Mutational analysis of a minibinder designed against a restriction endonuclease

The target was a restriction endonuclease from a Gammaproteobacteria bacterium.

Target sequence: MTFPDERAFETHLRNIIASDITSETPKVYALDHKTIGDIVIARDGASPALFFLEVKYFQSSKGRLGVGTGAGGGIQPEILKRGPAYLETHLRWAFASDHHNPDEYWLATSDVVRQFIAGGGIGKKQNNIQERILRDHSSIDQAQLVDELKRWLLV

Starting minibinder sequence: MSKEFAKEQIEIIKIVMRIIKEEIKELKKSGNEDDKEEIEILEDLLKILKKLLKKVEKQMKKQ

Structure prediction before any mutation:
């Protein structure tokens, strides 16, 4: 699906979580709140927890996207301070673009995002990702995206 | 859930709740009527987090 902007892609992800995942047990709530990050996800049920989903959308008029220092995105520093093991479990990045196949997504951990940065060089400007780096990695369709989100959130 | 995992969730939920409470305070301090809807959203989120925190704390005690 092609989106007009990153906000629309973010809304699409919240709708997937609300419709395709939240109907499952344990229950999951996608909380749209920019103060904390892009999407804050509260998992209820037998193993209550918080998760964070950062969203990036490549638009044809833009060549690079910022991912923040250390691939932390817009996540609050106090959360980032929990460290790599926590972030590997509790943080994911979702990518799409306006000029790939409409049903093409990437879902990545912080470690994978840091590898994308390293593949484009190291330095201050390497807090940005060029879209072509994502094209060197396997994308997934929407059915696969839903399955990966379930594997992440409903464990 | 493990006791270690539960303790981490309690800490994170409390951090997120503090950040939201601070944002609500700043929005109310400005007195901008355009922020009323945002404050309501933040207050609803805070209610969800309070319930989640109590549930994690209760589950940690069962172990």
């Amino acid at each position: 699906m092609t989106f007009p902007d990153e906000r629309a892609f973010e809304t699409h992800l919240r709708n997937i979580i609300a419709s395709d995942i939240t109907s499952e047990t344990p229950k999951v709530y996608a909380l749209d709140h920019k103060t904390i990050g892009d999407i804050v996800i509260a998992r209820d049920g037998a193993s209550p927890a918080l998760f964070f989903l950062e969203v990036k959308y490549f638009q044809s008029s833009k060549g690079r996207l910022g991912v923040g220092t250390g691939a932390g995105g817009g996540i609050q520093p106090e959360i980032l301070k929990r460290g790599p093991a926590y972030l590997e479990t509790h943080l994911r990045w979702a990518f799409a673009s306006d000029h790939h196949n409409p049903d093409e997504y990437w879902l990545a951990t912080s470690d994978v995002v840091r590898q994308f940065i390293a593949g484009g060089g190291i330095g201050k400007k390497q807090n940005n990702i060029q879209e072509r780096i994502l094209r060197d990695h396997s994308s997934i369709d929407q059915a696969q995206l839903v399955d990966e989100l379930k594997r992440w959130l409903l464990v | 859930m493990s006791k270690e995992f539960a303790k981490e969730q309690i800490e994170i939920i409390k951090i997120v709740m503090r950040i939201i409470k601070e944002e609500i305070k700043e929005l109310k301090k400005s007195g901008n009527e355009d922020d009323k809807e945002e404050i309501e959203i933040l207050e609803d989120l805070l209610k969800i987090l309070k319930k989640l925190l109590k549930k994690v704390e209760k589950q940690m005690k069962k172990q």

All structures and effects on binding described here came from computational prediction, not from laboratory measurement.

Variant 1. Relative to the starting design, which served as the first reference, R18K/I19W was predicted to bind worse. In the binder's first helix, Arg18 had formed a salt bridge with target Glu78, and Ile19 had rested against target Thr35, Ile36 and Gln76. Lys18 found no stable partner, while Trp19 lay against Glu78 instead. The indole may have been too bulky for the isoleucine's site, although the two mutations were not separated.

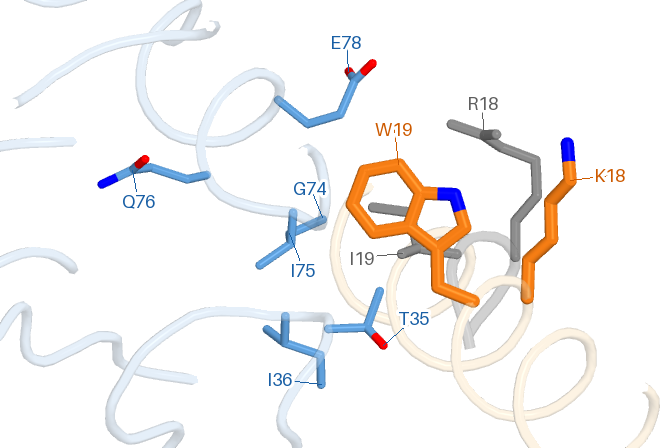
R18K/I19W near target Thr35, Ile36, Gln76 and Glu78, with old side chains in gray, new ones in orange and target residues in blue. These views use one predicted model apiece and draw its polar contacts as dashes; the text follows the consensus of the predictions, so the two can differ.

Variant 2. E8L/Q9E greatly weakened predicted binding. In the reference, binder Glu8 lay against target Tyr86, while binder Gln9 touched target Ala49 and hydrogen-bonded to His90 and the Leu50 backbone. The variant could not be placed reliably on the target. Removing the carboxylate at position 8 or introducing one at the closely packed position 9 could each have been responsible.

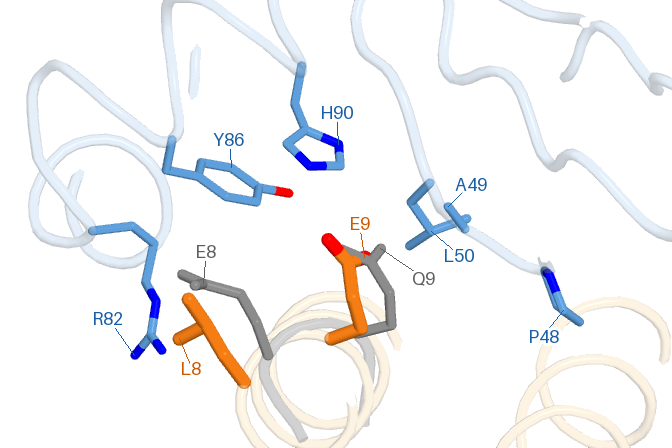
E8L/Q9E laid onto the reference pose, near target Ala49, Leu50, Tyr86 and His90.

Variant 3. Under F5T, the modelled interface became much weaker. Phe5, early in the first helix, had covered target Ala49 and His90, whereas threonine only grazed His90. The hydrogen bond from binder Gln9 to His90 also disappeared, as did the contacts of binder Arg18 and Leu52 with target Glu78 and Asp44. A short, β-branched residue probably reached too little of the surface and may have supported the helix poorly.

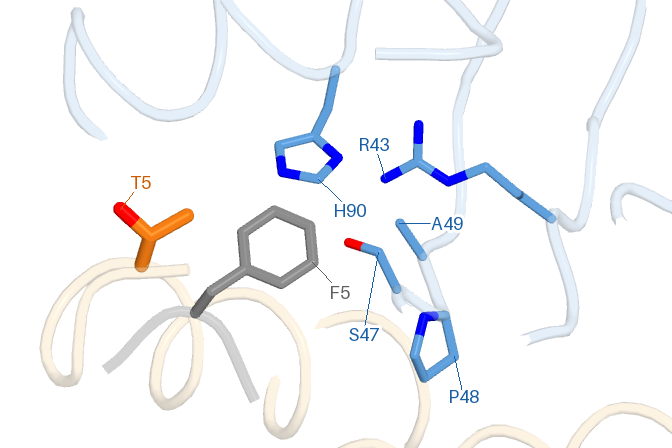
F5T beside target Ala49 and His90.

Variant 4. The effect of R18Q/E38D was to leave predicted affinity about the same. Gln18 gave up the salt bridge to target Glu78, and Asp38, in the binder's second helix, lost the marginal contact of Glu38 with target His33. Binder Leu52 also left target Asp44. The salt bridge thus appeared dispensable, which made Trp19 the likelier cause of the loss in variant 1.

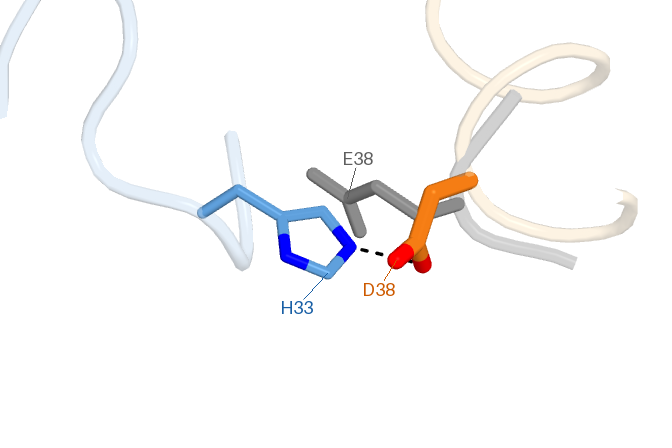
E38D beside target His33.

Variant 5. Compared with the reference, E23P was predicted to bind better. Proline replaced glutamate in the first helix and, like it, lay against target Thr35. Elsewhere, binder Lys51 gained a salt bridge to target Asp44. Proline can bend a helix and may have adjusted how the binder sat, but the local contacts did not explain the gain. This variant became the reference.

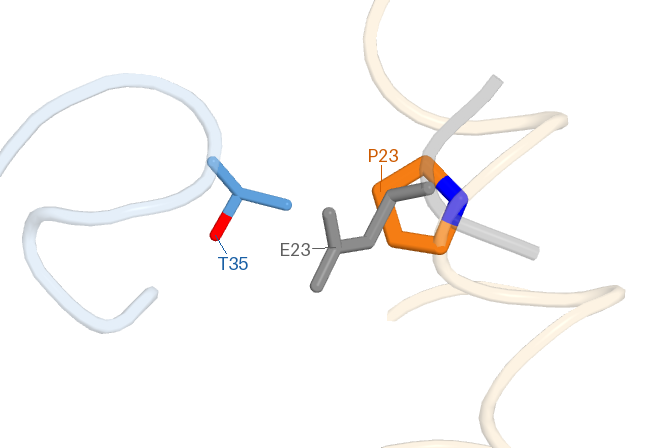
E23P beside target Thr35.

Variant 6. V16R/I48L severely weakened predicted binding, and no dependable arrangement of the complex emerged. Binder Val16 had occupied a hydrophobic patch formed by target Ile36, Leu50 and Phe52, while Ile48, in the second helix, had touched target Lys27 and Tyr29. Burying a long, charged arginine in that patch was the more obvious liability, though a contribution from Leu48 could not be excluded.

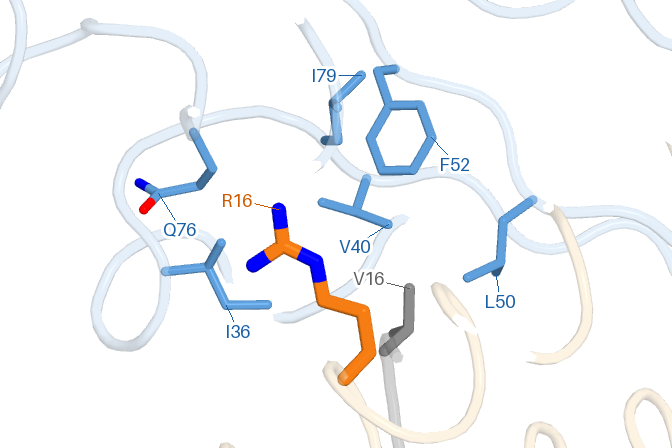
V16R among target Ile36, Leu50, Phe52 and Ile79.

Variant 7. Under I15V/E38R, the modelled interface became neither stronger nor weaker. Val15, in the first helix, preserved the contact of isoleucine with target Glu78. Binder Glu38 had sat near the similarly charged target Asp32, but arginine formed no lasting contact in its place. Reversing the charge therefore brought no evident benefit, and the reference was retained.

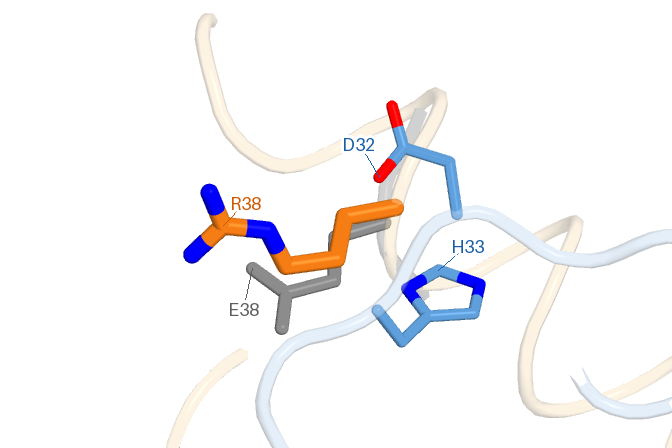
E38R near target Asp32 and His33.

Variant 8. With I20D/L52M, predicted affinity stayed essentially unchanged. Asp20, in the first helix, almost lost the contact that Ile20 had made with target Ile36. In the second helix, the flexible Met52 kept the contacts of leucine with target Ala42 and Asp44 and extended to Pro48, Ala49 and Leu50. A loss and a gain may have cancelled, or neither may have mattered much.

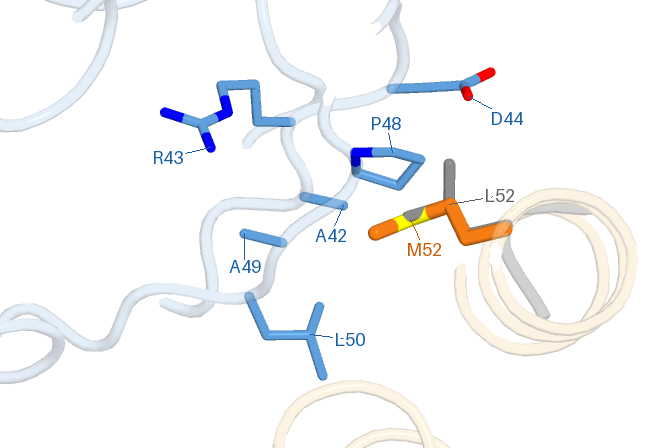
L52M against target Ala42, Asp44, Pro48, Ala49 and Leu50.

Variant 9. Measured against the reference in the prediction, L45Y/L52I bound better. Leu45, in the second helix, had touched target Tyr29; tyrosine instead lay along the target loop at Leu31 and Asp32 and hydrogen-bonded to the Asp32 backbone. Ile52 added target Arg43 and Pro48 to the contacts of leucine. The first helix shifted too: Phe5 exchanged target Ala49 for Ala85, and Glu8 reached target Arg82 and hydrogen-bonded to the Gly83 backbone. Tyrosine plausibly suited the loop by offering both a ring and a polar group, but neither mutation was isolated. Both were carried into the new reference.

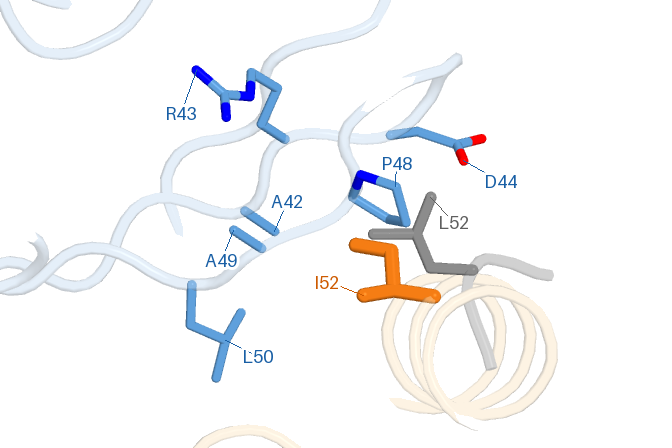
L52I against target Ala42, Arg43, Asp44 and Pro48.

Variant 10. L42I sharply reduced predicted binding. Leu42, in the second helix, had rested on target His33, whereas isoleucine made no persistent contact. Binder Ile52 also withdrew from target Arg43 and Asp44. Because the two side chains are isomers, shape was the probable cause: branching nearer the backbone may have kept the residue from reaching the histidine and unsettled the helix.

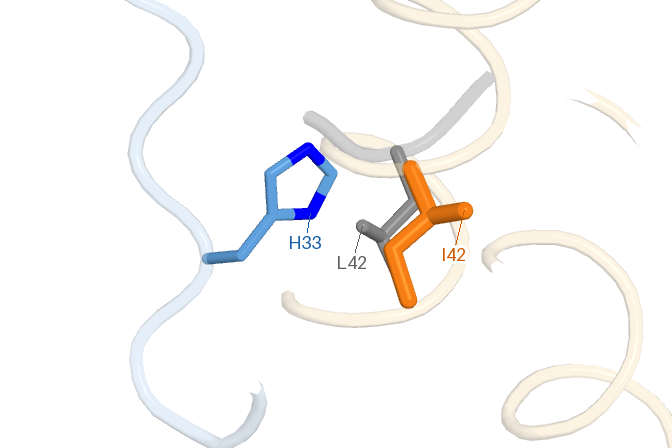
L42I beside target His33.

Variant 11. Under E38Q/I48M, the modelled interface became far weaker. In this reference, binder Glu38 hydrogen-bonded to target His33, while Gln38 only brushed Asp32. Met48 kept the contact of isoleucine with target Tyr29 and added Leu31 and Ala42. The first helix gained contacts with target Ile36 and Gln76 but lost those of Phe5 with target Ala85 and of Glu8 with the Gly83 backbone. Since position 38 had tolerated substitution in earlier references, methionine may have displaced the binder, although the newer bond to His33 could also have mattered.

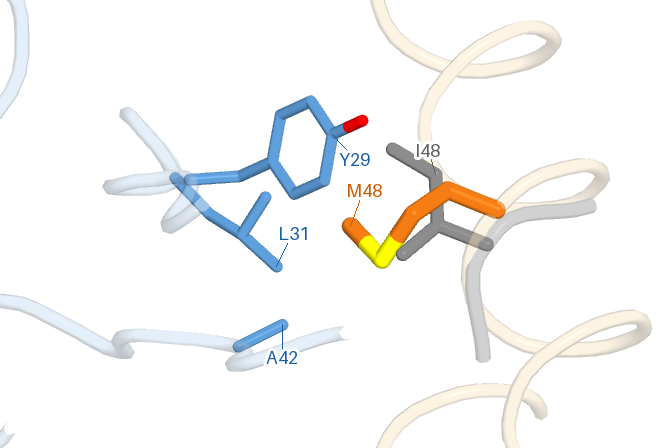
I48M against target Tyr29, Leu31 and Ala42.

Variant 12. The consequence of E8K was a large fall in predicted affinity, with no credible placement of the binder. Glu8 had lain against target Arg82 and Tyr86 and hydrogen-bonded to the Gly83 backbone. Lysine would have brought positive charge close to the arginine and could not have accepted hydrogen bonds. Together with variant 2, this suggested that the site favored an acidic side chain.

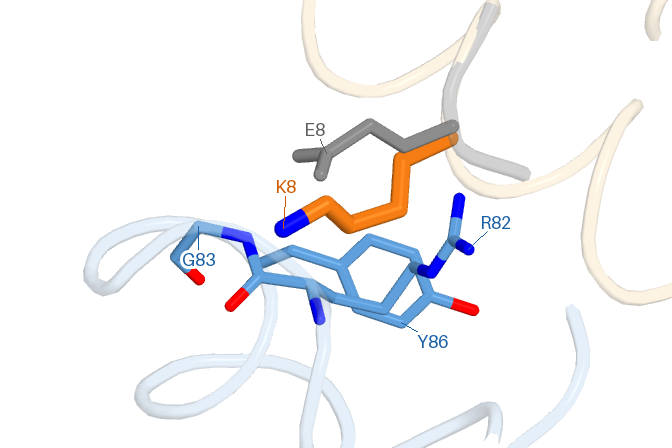
E8K laid onto the reference pose, near target Arg82, Gly83 and Tyr86.

Variant 13. Relative to the reference, F5E/Q9L was predicted to bind better. Glu5 retained the contacts of phenylalanine with target Ala85 and Tyr86. Leu9 gave up the hydrogen bonds of glutamine to target Leu50, Tyr86 and His90 and nestled against Leu50 and Tyr86. Binder Glu8 moved its hydrogen bond from the target's Gly83 backbone to that of Ala85, while binder Glu11 lost its salt bridge to target Arg82. Nonpolar contact at position 9 may have outweighed the polar losses, though the credit could not be divided. In this setting, position 5 evidently needed no aromatic ring. The pair joined the reference.

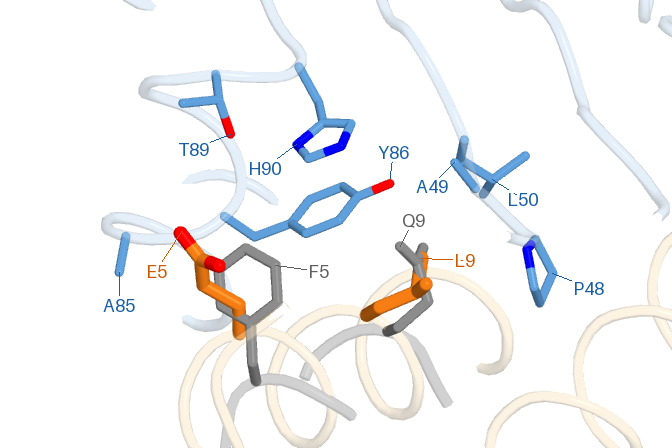
F5E/Q9L near target Leu50, Ala85, Tyr86 and His90.

Variant 14. L27K/K58E had no appreciable effect on predicted binding. Position 27, in the first helix, and position 58, in the second, had no sustained contact with the target before or after mutation. Their changes in charge were presumably too remote to matter, and neither was kept.

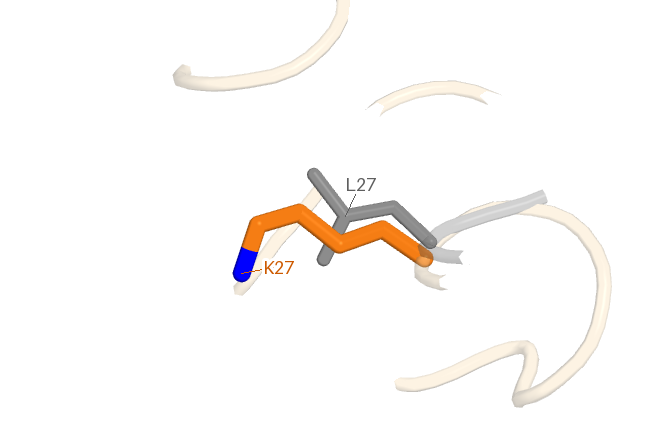
L27K, with no target residue close enough to be drawn.

Variant 15. Under I15V/K51A, the modelled interface remained about as strong. Val15 touched target Glu78, Ile79 and Arg82, as isoleucine had. Ala51 lost the salt bridge to target Asp44, although binder Ile52 came into contact with that residue. Salt bridges exposed to water often contribute little, and this result cast doubt on that bridge as the source of the gain in variant 5. The reference was unchanged.

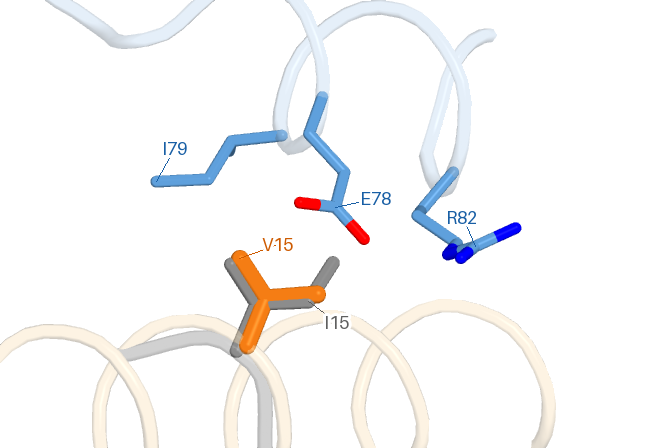
I15V against target Glu78, Ile79 and Arg82.

Variant 16. The effect of I19E/L49M was to lower predicted affinity. Glu19 kept target Thr35 and formed a backbone hydrogen bond with His33, but lost the contacts of isoleucine with Ile36 and Gln76. Met49, in the second helix, retained target Leu50 but released Leu31. Binder Glu8 also drew away from target Arg82, Gly83 and Ala85. Poorer nonpolar contact at either mutated position could have accounted for the decline.

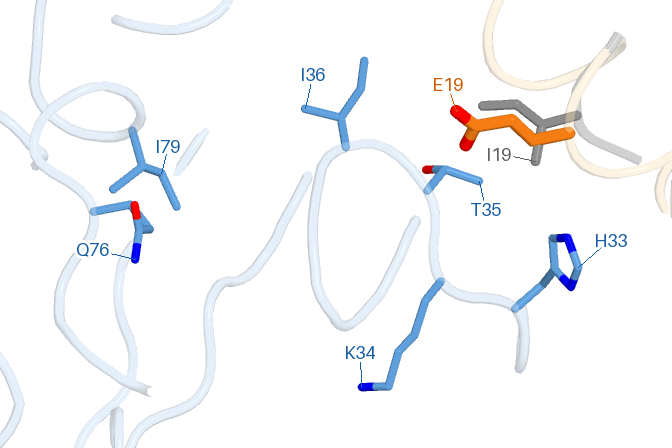
I19E near target His33, Thr35, Ile36 and Gln76.

The best design overall was variant 13, which carried F5E/Q9L/E23P/L45Y/L52I. It was predicted to bind far better than the starting design, and its interface was modelled with confidence.

Final minibinder sequence: MSKEEAKELIEIIKIVMRIIKEPIKELKKSGNEDDKEEIEILEDYLKILKKILKKVEKQMKKQ

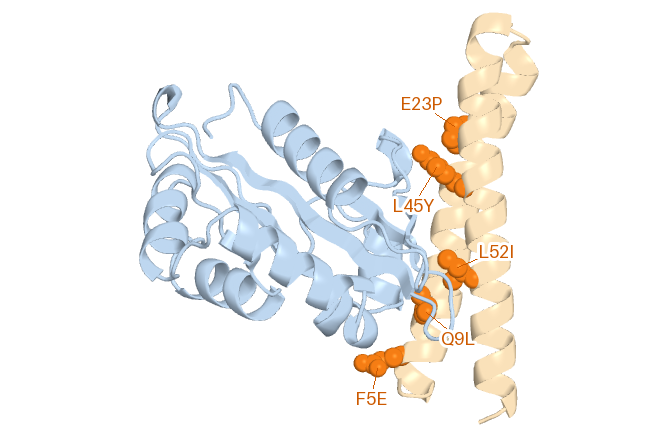
The whole final complex, with the target in pale blue, the binder in pale orange and the side chains that differ from the start as orange spheres.

Taken together, the predictions favored a nonpolar face on the first helix, with binder Leu9, Ile12, Ile13 and Ile19 covering target Ile36, Leu50, Phe52, Ile79 and Tyr86. They also favored glutamate at position 8, beside target Arg82 and the Ala85 backbone, and proline at position 23. Position 5 accommodated phenylalanine or, alongside Leu9, glutamate. On the second helix, the preferred arrangement placed Leu42 on target His33, Tyr45 along target Leu31 and Asp32, Ile48 on target Tyr29, Leu49 on target Leu31 and Leu50, and Ile52 against target Ala42 and Pro48.

The clearest changes to avoid, each tested alone, were threonine at position 5, lysine at 8 and isoleucine at 42. Arginine at 16, tryptophan or glutamate at 19, and replacements of Ile48 were also disfavored, although only in paired mutations. Valine was tolerated at position 15, and the salt bridges from positions 18 and 51 appeared optional. Side-chain shape and a well-placed acidic residue thus seemed to matter more to predicted binding than the accumulation of contacts.